Student: The target is an ATPase from Alteromonadaceae.

Target sequence: MSNFSDVRELLMHNKQLHLRAAVHYKQLAEETGNARAAMLLQTLCKHEAQLVEELKRYMEEAPEKVLNTYIQYDRRENSNDLFNCDFDPVSCSESDVEKLANKVDEYFCQLYEDMARSADVQPVSEMFDNLYDHLVEEKKRLSTDIYSLADI

Starting minibinder: NNPLEERARERLEELLQSLKEEGKNSDDIDAVIDELFDAYEEVVEEFEEALDDDDEEEEEELSKVIIEMFLEFASGVIRYLRNN

Predicted complex (target, then binder):
Amino acid sequence: MSNFSDVRELLMHNKQLHLRAAVHYKQLAEETGNARAAMLLQTLCKHEAQLVEELKRYMEEAPEKVLNTYIQYDRRENSNDLFNCDFDPVSCSESDVEKLANKVDEYFCQLYEDMARSADVQPVSEMFDNLYDHLVEEKKRLSTDIYSLADI
Amino acid sequence: NNPLEERARERLEELLQSLKEEGKNSDDIDAVIDELFDAYEEVVEEFEEALDDDDEEEEEELSKVIIEMFLEFASGVIRYLRNN
């Protein structure tokens, strides 16, 4: 079980979760016999890898005072629960993959919304609002990429 | 071939060799994934320290190369564990 004591620790954990998501999608893309699901999974892998890089840069530019702010966050998560599949990877459908991707996306969006709402320090609250807005923007780009896959 | 990219590859290959010597297998996948992420962070930190702080474009380019290399390497490690 992980308990986080400051903003930096939470964001480092989230960066690792995005990287773990990218690896997970890549593995599923390699396992599935469904070519369309594999293409979607490759797109999701790229999307998560981009989020790793963007969060890394964001943390490098964030004020140290904000990153060192203590937070009350006691949500316990592990990669098995977040990335658990209710489907057989070999025969998964595009819909199965979309449901997994939505679950992963909702985790981060809900977390950032909750942290922005509960933060007692305005610069911290603003940071989580910005992270939330960025996820929404990248989700729009992802949706465009997915539409491109569907329209051959 | 970027010398920093080559050093990153060597670091990751050393990790794979260590996993083989320890006899890691499919039961260990979650723990190995944690080790891979720790190694990734160490590689990134080491190479950012080696780069000129004033060249953000070079840092961004290297970071993209490292994450792509890491994804390929991690996929291979997991595949190895599943087969052993």

Every structure and binding effect here is inferred by computation, not measured.

The first step is Glu41Gln/Ile67Val/Arg82Met. Binder Glu41, in helix 2, forms a salt bridge with target Lys15. In helix 3, Ile67 packs against target Leu19, Ala49 and Val52, and Arg82 bonds to target Gln27 and Glu31. What happens to predicted affinity?

Tutor: It falls sharply, and no reliable bound structure emerges. Removing charge pairs while shortening a hydrophobic side chain may be too much at once.

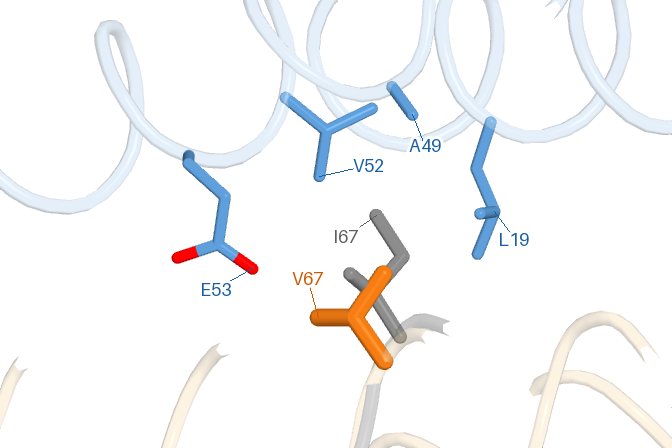
Ile67Val, overlaid on the starting pose near target Leu19, Ala49, Val52 and Glu53, with the old side chain gray, the new one orange and target residues blue. Here and below, any dashes link polar atoms that lie close in one sampled model; some don't hold up in repeat predictions, and the text doesn't count them.

Student: Binder Phe37, in helix 2, rests on target Gln16, Leu19 and Arg20, while Arg79, in helix 3, pairs with target Glu30. Does Phe37His/Arg79Glu cost any predicted binding?

Tutor: Yes, a great deal, leaving no trustworthy pose. Histidine is a more polar cover for Leu19, and glutamate would repel Glu30. Either could be responsible.

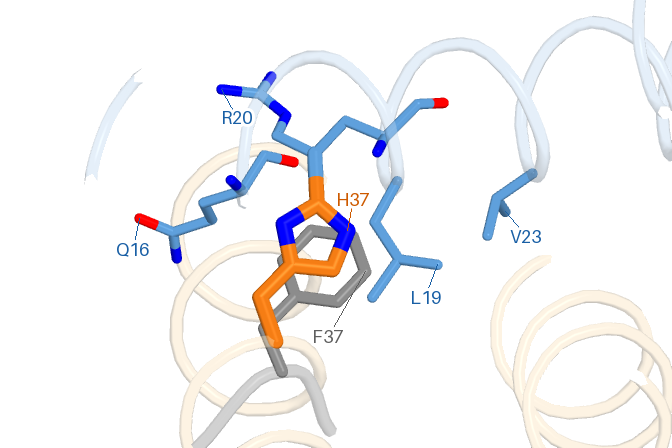
Phe37His near target Gln16, Leu19, Arg20 and Val23.

Student: Neither Ser26, in a binder loop, nor Met69, in helix 3, steadily touches the target. Tell me whether Ser26Ala/Met69Glu gains or loses predicted affinity.

Tutor: It loses heavily, with no dependable placement. Contacts don't explain this; perhaps the binder's own fold suffers.

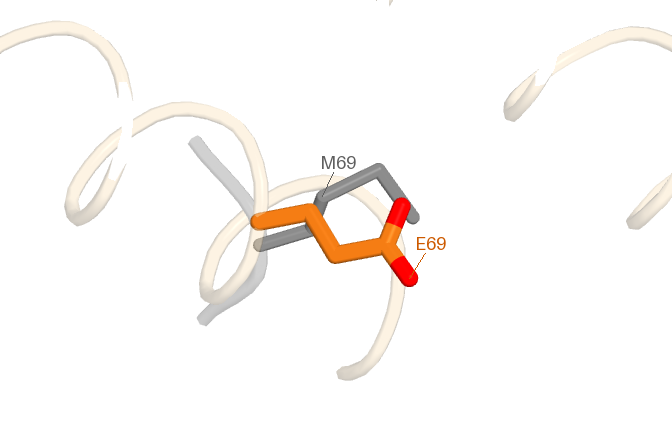
Met69Glu overlaid on the starting pose, with no target residue close enough to draw.

Student: Along helix 3, binder Glu72 pairs with target Lys26, Ala74 touches target Val23, and Arg79 pairs with Glu30. Does Glu72Asn/Ala74Leu/Arg79Tyr improve modelled recognition?

Tutor: No, it worsens. Asn72 hydrogen-bonds to Lys26 and Leu74 still meets Val23, but Tyr79 finds no steady partner. The lost salt bridges are a plausible cause.

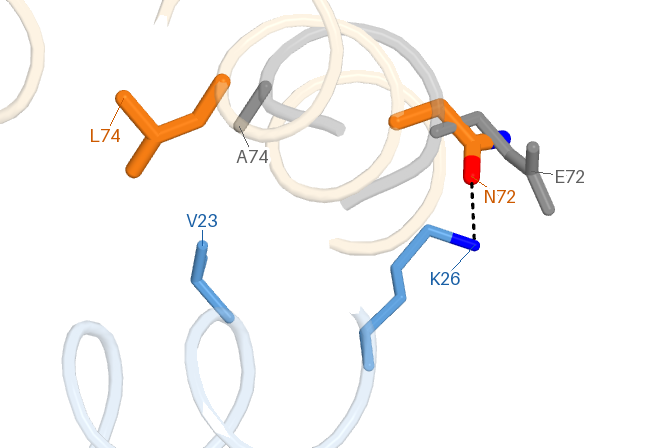
Ala74Leu and Glu72Asn near target Val23 and Lys26.

Student: Binder Ser63, in helix 3, hydrogen-bonds to target Glu53, and Arg82 holds Gln27 and Glu31. Suppose Ser63Tyr/Arg82Gln were present. Would we expect a poorer binder?

Tutor: No, one about as good, so the baseline, our best design so far, stays. Tyr63 lies against target Glu53 and Lys56, while Gln82 only grazes arginine's partners. Either those bonds are dispensable or the new packing compensates.

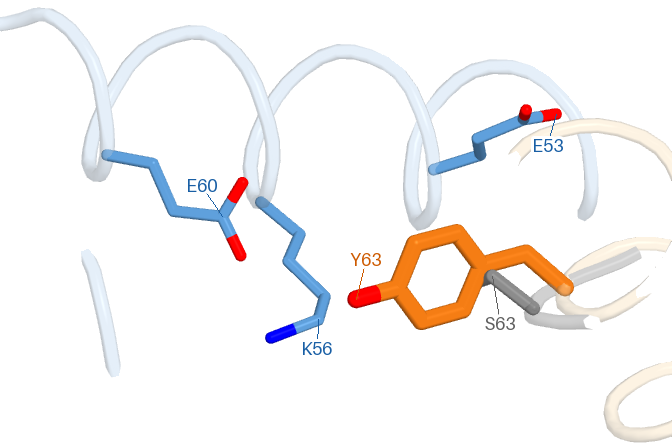
Ser63Tyr near target Glu53, Lys56 and Glu60.

Student: In helix 3, binder Glu60 pairs with target Arg57, Phe70 covers target Leu19, and Ala74 touches Val23. Is Glu60Ser/Phe70Leu/Ala74Leu predicted to bind more strongly than the baseline?

Tutor: No, far more weakly, and the binder shifts position. Ser60 and Leu70 lose steady contact, while Leu74 reaches Leu19 as well as Val23. Bulk at 74 apparently cannot make up for those losses, and may itself be disruptive.

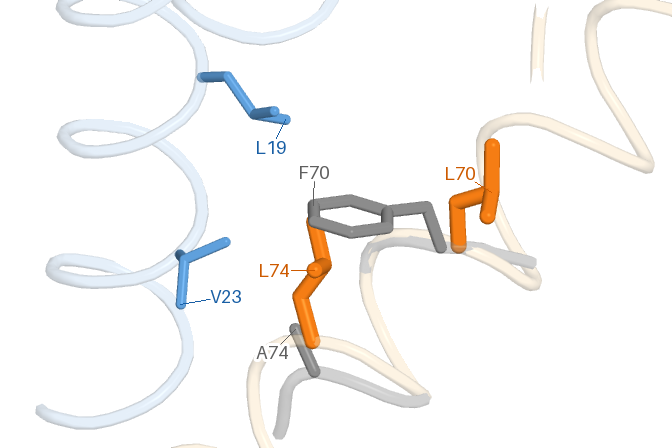
Ala74Leu and Phe70Leu near target Leu19 and Val23.

Student: Binder Ser63 bonds to Glu53, and Ile78, late in helix 3, leans on target Gln27. What does Ser63Gly/Ile78Phe do to computed affinity?

Tutor: Affinity falls. Gly63 hardly reaches Glu53. Phe78 adds contact with Val23, but binder Ser75 loses its hydrogen bonds to Gln27. The ring may crowd that spot, or glycine may loosen the helix.

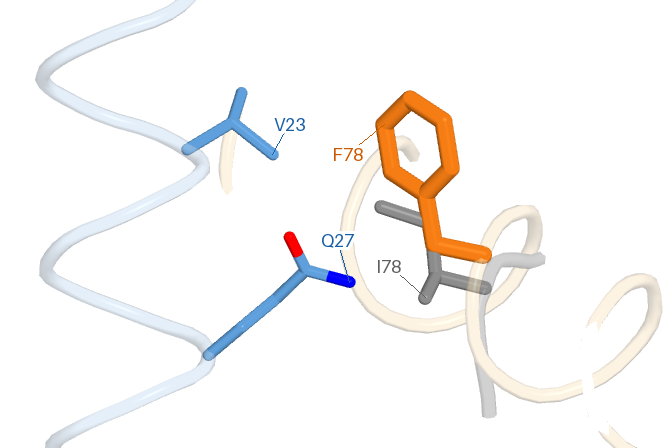
Ile78Phe near target Val23 and Gln27.

Student: Binder Glu41 pairs with Lys15, and Ile67 sits against Leu19, Ala49 and Val52. Is Glu41Leu/Ile67Val expected to cost us binding?

Tutor: Yes, binding drops. Leu41 packs on target Met12 instead, and Val67 trades its hydrophobic partners for target Glu53. Neither can bond to the charged group nearby, which probably makes these poor exchanges.

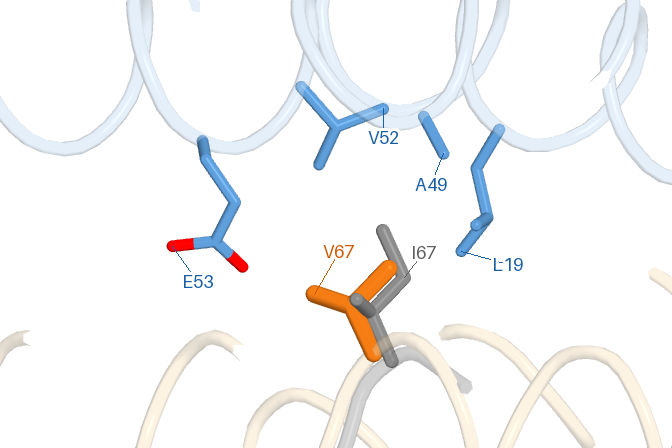
Ile67Val near target Leu19, Ala49, Val52 and Glu53.

Student: Binder Lys64, in helix 3, brushes Glu53, and Glu72 pairs with Lys26. Does Lys64Thr/Glu72Lys gain or lose affinity in the prediction?

Tutor: It loses affinity. Thr64 has no steady contact, Lys72 scarcely meets Lys26, and binder Glu60 lets go of Arg57. Turning attraction to Lys26 into repulsion likely contributes.

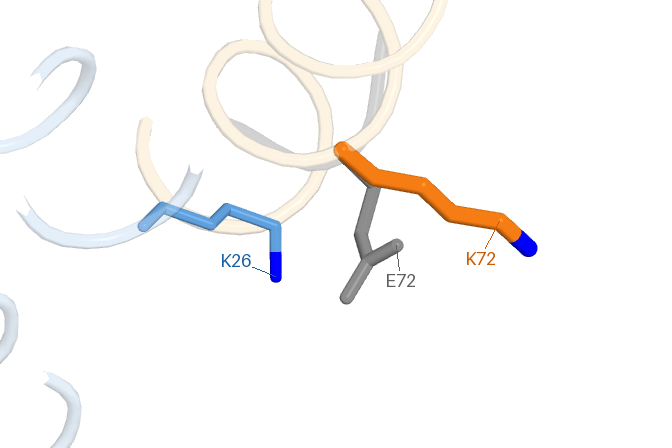
Glu72Lys near target Lys26.

Student: Binder Leu71, midway along helix 3, packs against target Ala22 and Val23, and Arg82 bonds to Gln27 and Glu31. Does Leu71Ile/Arg82Lys confer better predicted recognition?

Tutor: Yes, recognition improves, and this becomes the baseline. Ile71 keeps leucine's partners and adds target Leu19 and Lys26, although binder Ile67 leaves Leu19. Lys82 retains the Glu31 salt bridge. Isoleucine's branching may fit this hydrophobic patch better, but neither mutation is tried alone.

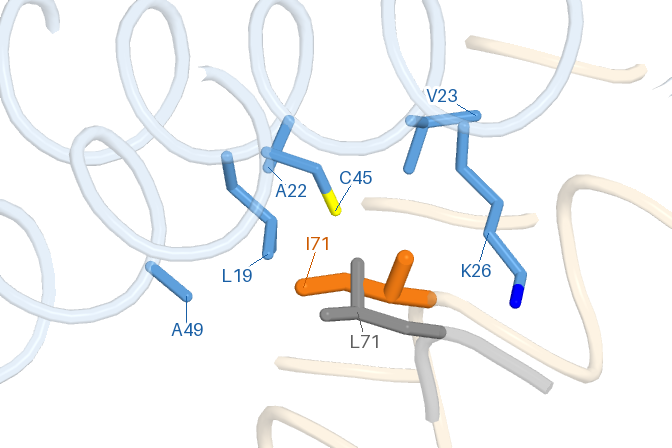
Leu71Ile near target Leu19, Ala22, Val23, Lys26, Cys45 and Ala49.

Student: Binder Ile33, in helix 2, grazes Arg20. Binder Glu60 now rests on Arg57, close to the like charge of Glu53. Would Ile33Met/Glu60Gln make a poorer binder in the model?

Tutor: No, about as good, and the baseline stands. Met33 just brushes Val23, and Gln60 still rests on Arg57. Removing the charge should ease repulsion from Glu53 but also forgo attraction to Arg57, so the effects may cancel.

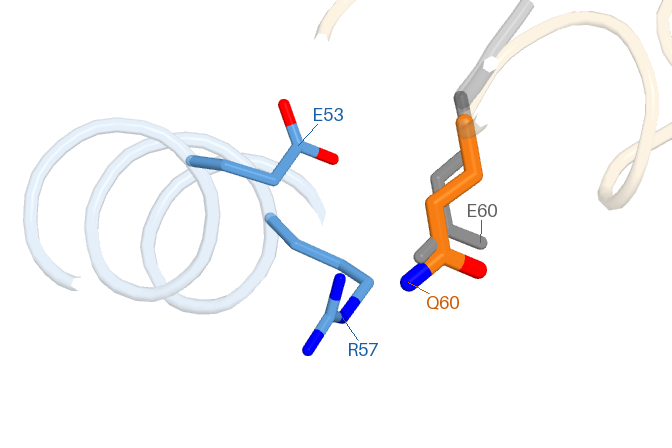
Binder Glu60Gln near target Glu53 and Arg57.

Student: Binder Asp30, in helix 2, has no steady partner, Glu60 lies between Glu53 and Arg57, and Ile67 now touches Ala49, Val52 and Glu53. Is Asp30Asn/Glu60Gln/Ile67Thr a stronger predicted binder than the baseline?

Tutor: Yes, much stronger, and all these mutations carry forward, even though binder Lys82 loses its bridge to Glu31. Asn30 remains without a partner, Gln60 stays on Arg57, and Thr67 hydrogen-bonds to Glu53. Threonine is about valine's size but offers that carboxylate a hydroxyl. Since Glu60Gln changed little in the previous pairing, Thr67 is the likeliest contributor, though it is not isolated.

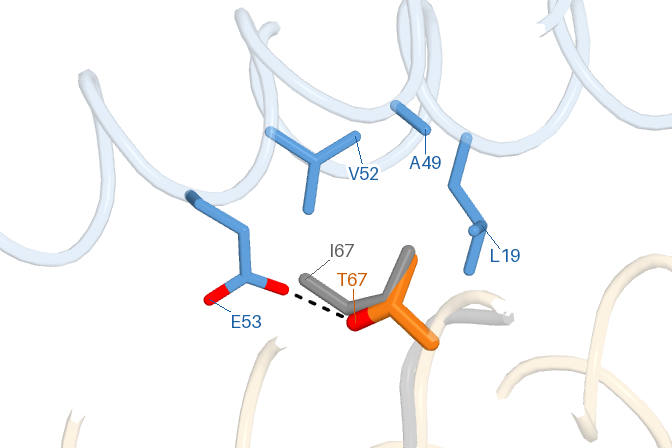
Ile67Thr near target Leu19, Ala49, Val52 and Glu53.

Student: In this baseline, binder Glu72 only skims Lys26, and Ile78 leans on Gln27. What happens to modelled affinity with Glu72Asp/Ile78Tyr?

Tutor: It falls steeply. Asp72 forms a salt bridge with Lys26, and Tyr78 touches Val23 and Gln27. However, binder Glu41 loses a hydrogen bond to Gln16, and Phe70 comes off Val23. The larger ring may unsettle how the helices sit, outweighing the local gains.

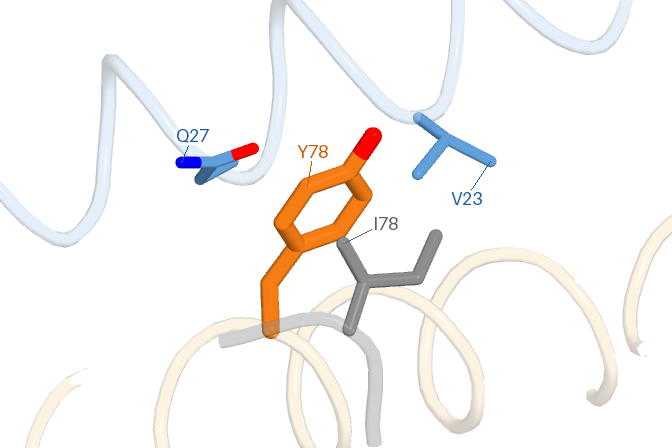
Ile78Tyr near target Val23 and Gln27.

Student: Binder Ser75, in helix 3, touches Lys26 and makes a backbone hydrogen bond with Gln27, the residue Ile78 leans on. Does Ser75Ala/Ile78Tyr cost predicted binding?

Tutor: Yes, a lot. Ala75 packs against Lys26 and Gln27 without that bond, and Tyr78 meets Gln27. The same Glu41 and Phe70 contacts disappear, which casts suspicion on the shared tyrosine.

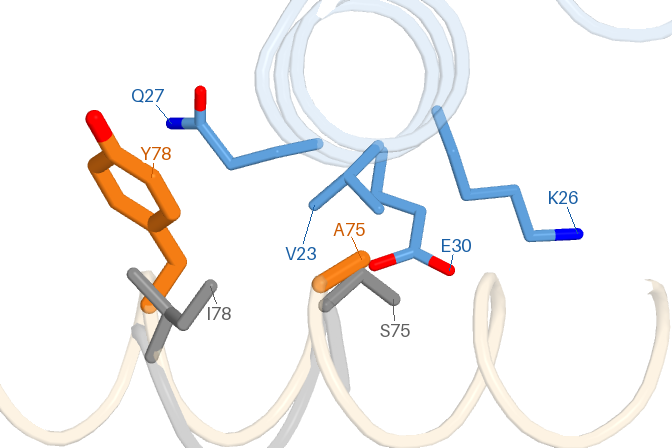
Ser75Ala and Ile78Tyr near target Val23, Lys26, Gln27 and Glu30.

Student: Binder Glu41 bonds to both Lys15 and Gln16, and Ile78 rests on Gln27. Tell me whether Glu41Asp/Ile78Tyr is expected to gain or lose affinity.

Tutor: It loses affinity, though less severely than the other tyrosine variants so far. Asp41 keeps Lys15 but seems too short to hold Gln16 as well. Tyr78 stays on Gln27, and either mutation could account for the decline.

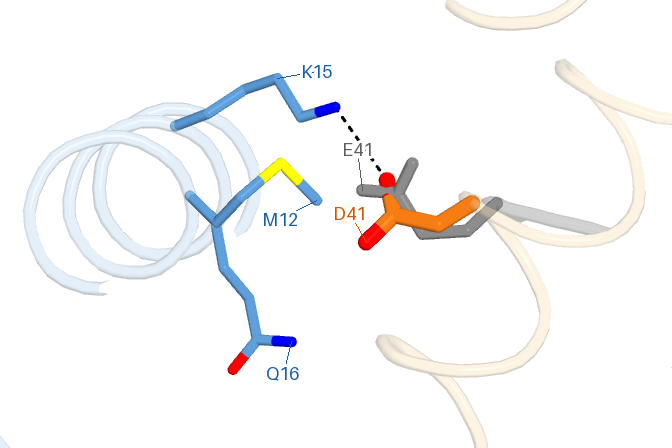
Glu41Asp near target Met12, Lys15 and Gln16.

Student: Binder Ile33 grazes Arg20, Phe70 covers Leu19 and Val23, and Ala74 lightly touches Val23. Does Ile33Gln/Phe70Asp/Ala74Phe improve computed recognition?

Tutor: No, it worsens greatly, and no credible complex forms. Aspartate would put a charge against a hydrophobic patch, while a ring at 74 may not fit where alanine does.

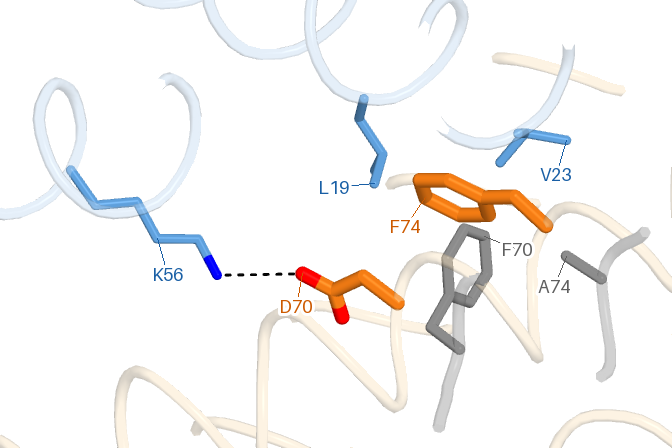
Phe70Asp and Ala74Phe near target Leu19, Val23 and Lys56.

Student: Binder Glu48, in helix 2, pairs with target Lys56 but lies near the target's Glu60, and Ile78 touches Gln27. With Glu48Gln/Ile78Tyr, would the prediction be a poorer binder?

Tutor: Yes, far poorer. Gln48 hardly contacts either residue, so the salt bridge goes along with the repulsion. Tyr78 remains on Gln27, and the Glu41–Gln16 and Phe70–Val23 contacts vanish again, so the lost bridge need not be the cause.

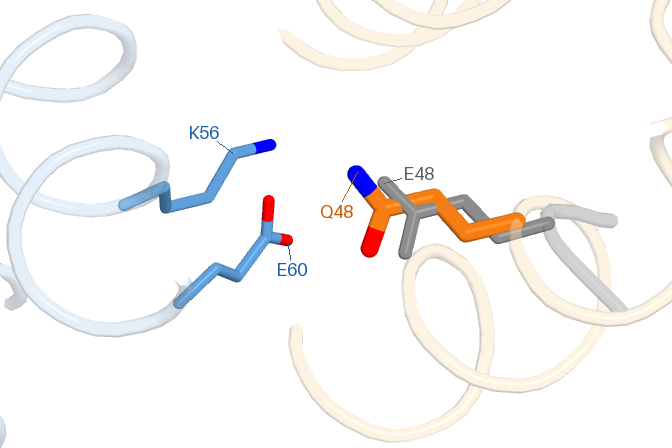
Glu48Gln near target Lys56 and Glu60.

Student: Binder Glu22, in helix 1, makes no steady target contact, while Ser75 engages Lys26 and Gln27. Is Glu22Ala/Ser75Ala predicted to be stronger than the baseline?

Tutor: No, equivalent, so it is not kept. The binder's Ala22 stays clear of the target, and Ala75 packs on Lys26 without bonding to Gln27. That bond seems dispensable, which points further toward tyrosine as the trouble in Ser75Ala/Ile78Tyr.

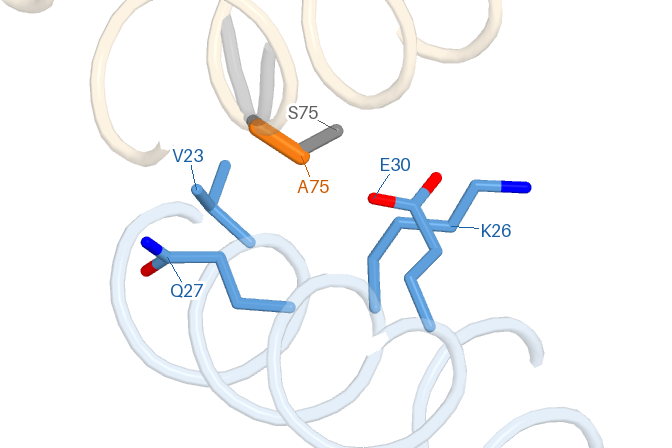
Ser75Ala near target Val23, Lys26, Gln27 and Glu30.

Student: Binder Ile29, in helix 2, and Met69 have no steady target partners, and Ile78 rests on Gln27. What happens to predicted affinity with Ile29Leu/Met69Ala/Ile78Tyr?

Tutor: It drops sharply. Leu29 and Ala69 stay out of contact, Tyr78 meets Gln27, and Glu41 and Phe70 once more lose Gln16 and Val23. That repeated pattern implicates tyrosine, although replacing Met69 could also harm the fold.

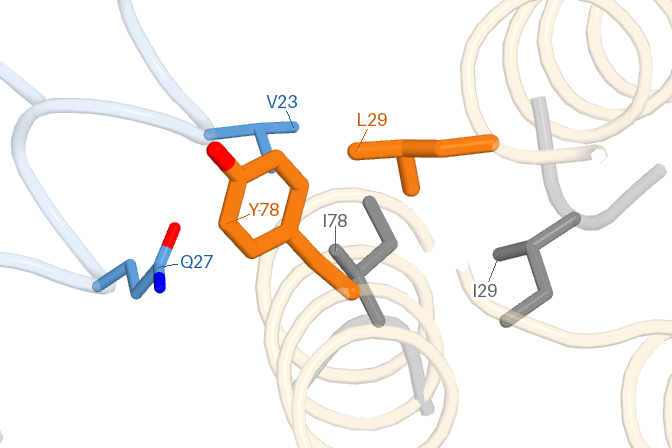
Ile78Tyr and Ile29Leu, shown with target Val23 and Gln27.

Student: Which design comes out best overall?

Tutor: The one carrying Asp30Asn/Glu60Gln/Ile67Thr/Leu71Ile/Arg82Lys. It is predicted to bind far better than the starting design, with a confidently modelled interface.

Final sequence: NNPLEERARERLEELLQSLKEEGKNSDDINAVIDELFDAYEEVVEEFEEALDDDDEEEEQELSKVITEMFIEFASGVIRYLKNN

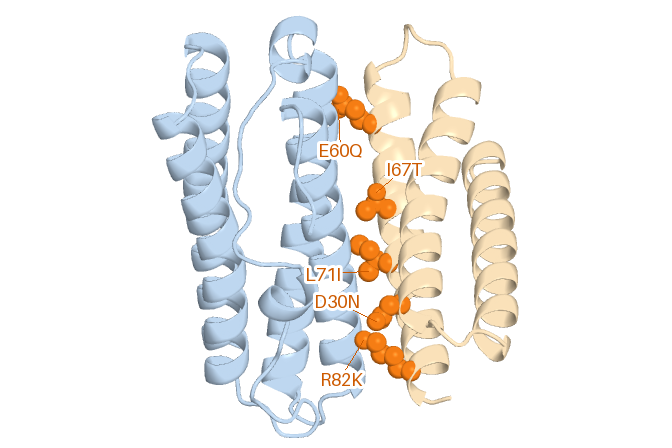
The final complex, with the target pale blue, the binder pale orange and side chains that differ from the start as orange spheres.

Student: So what does this target want from a binder?

Tutor: The predictions favor hydrophobic cover for target Leu19, Ala22 and Val23, supplied by binder Phe37, Tyr40, Phe70 and Ile71, with a small alanine at 74 and isoleucine at 78 against target Gln27.

Around that patch, they favor matched polar partners. Binder Ser63 and Thr67 hydrogen-bond to target Glu53, and neutral Gln60 rests on target Arg57. Binder Asp34, Glu41 and Glu48 pair with target Arg20, Lys15 and Lys56, respectively, and binder Arg79 with target Glu30. Position 75 seems to accept serine or alanine.

They disfavor aromatic rings at 78, bulk at 74, replacing Phe37 or Phe70, valine at 67, and positive charge at 72 facing target Lys26. Variants that replace Glu41, Arg79 or even the noncontacting Met69 also fare worse. Because mutations always arrive in groups, these preferences are inferences, best supported where a pattern repeats, as it does with tyrosine at 78.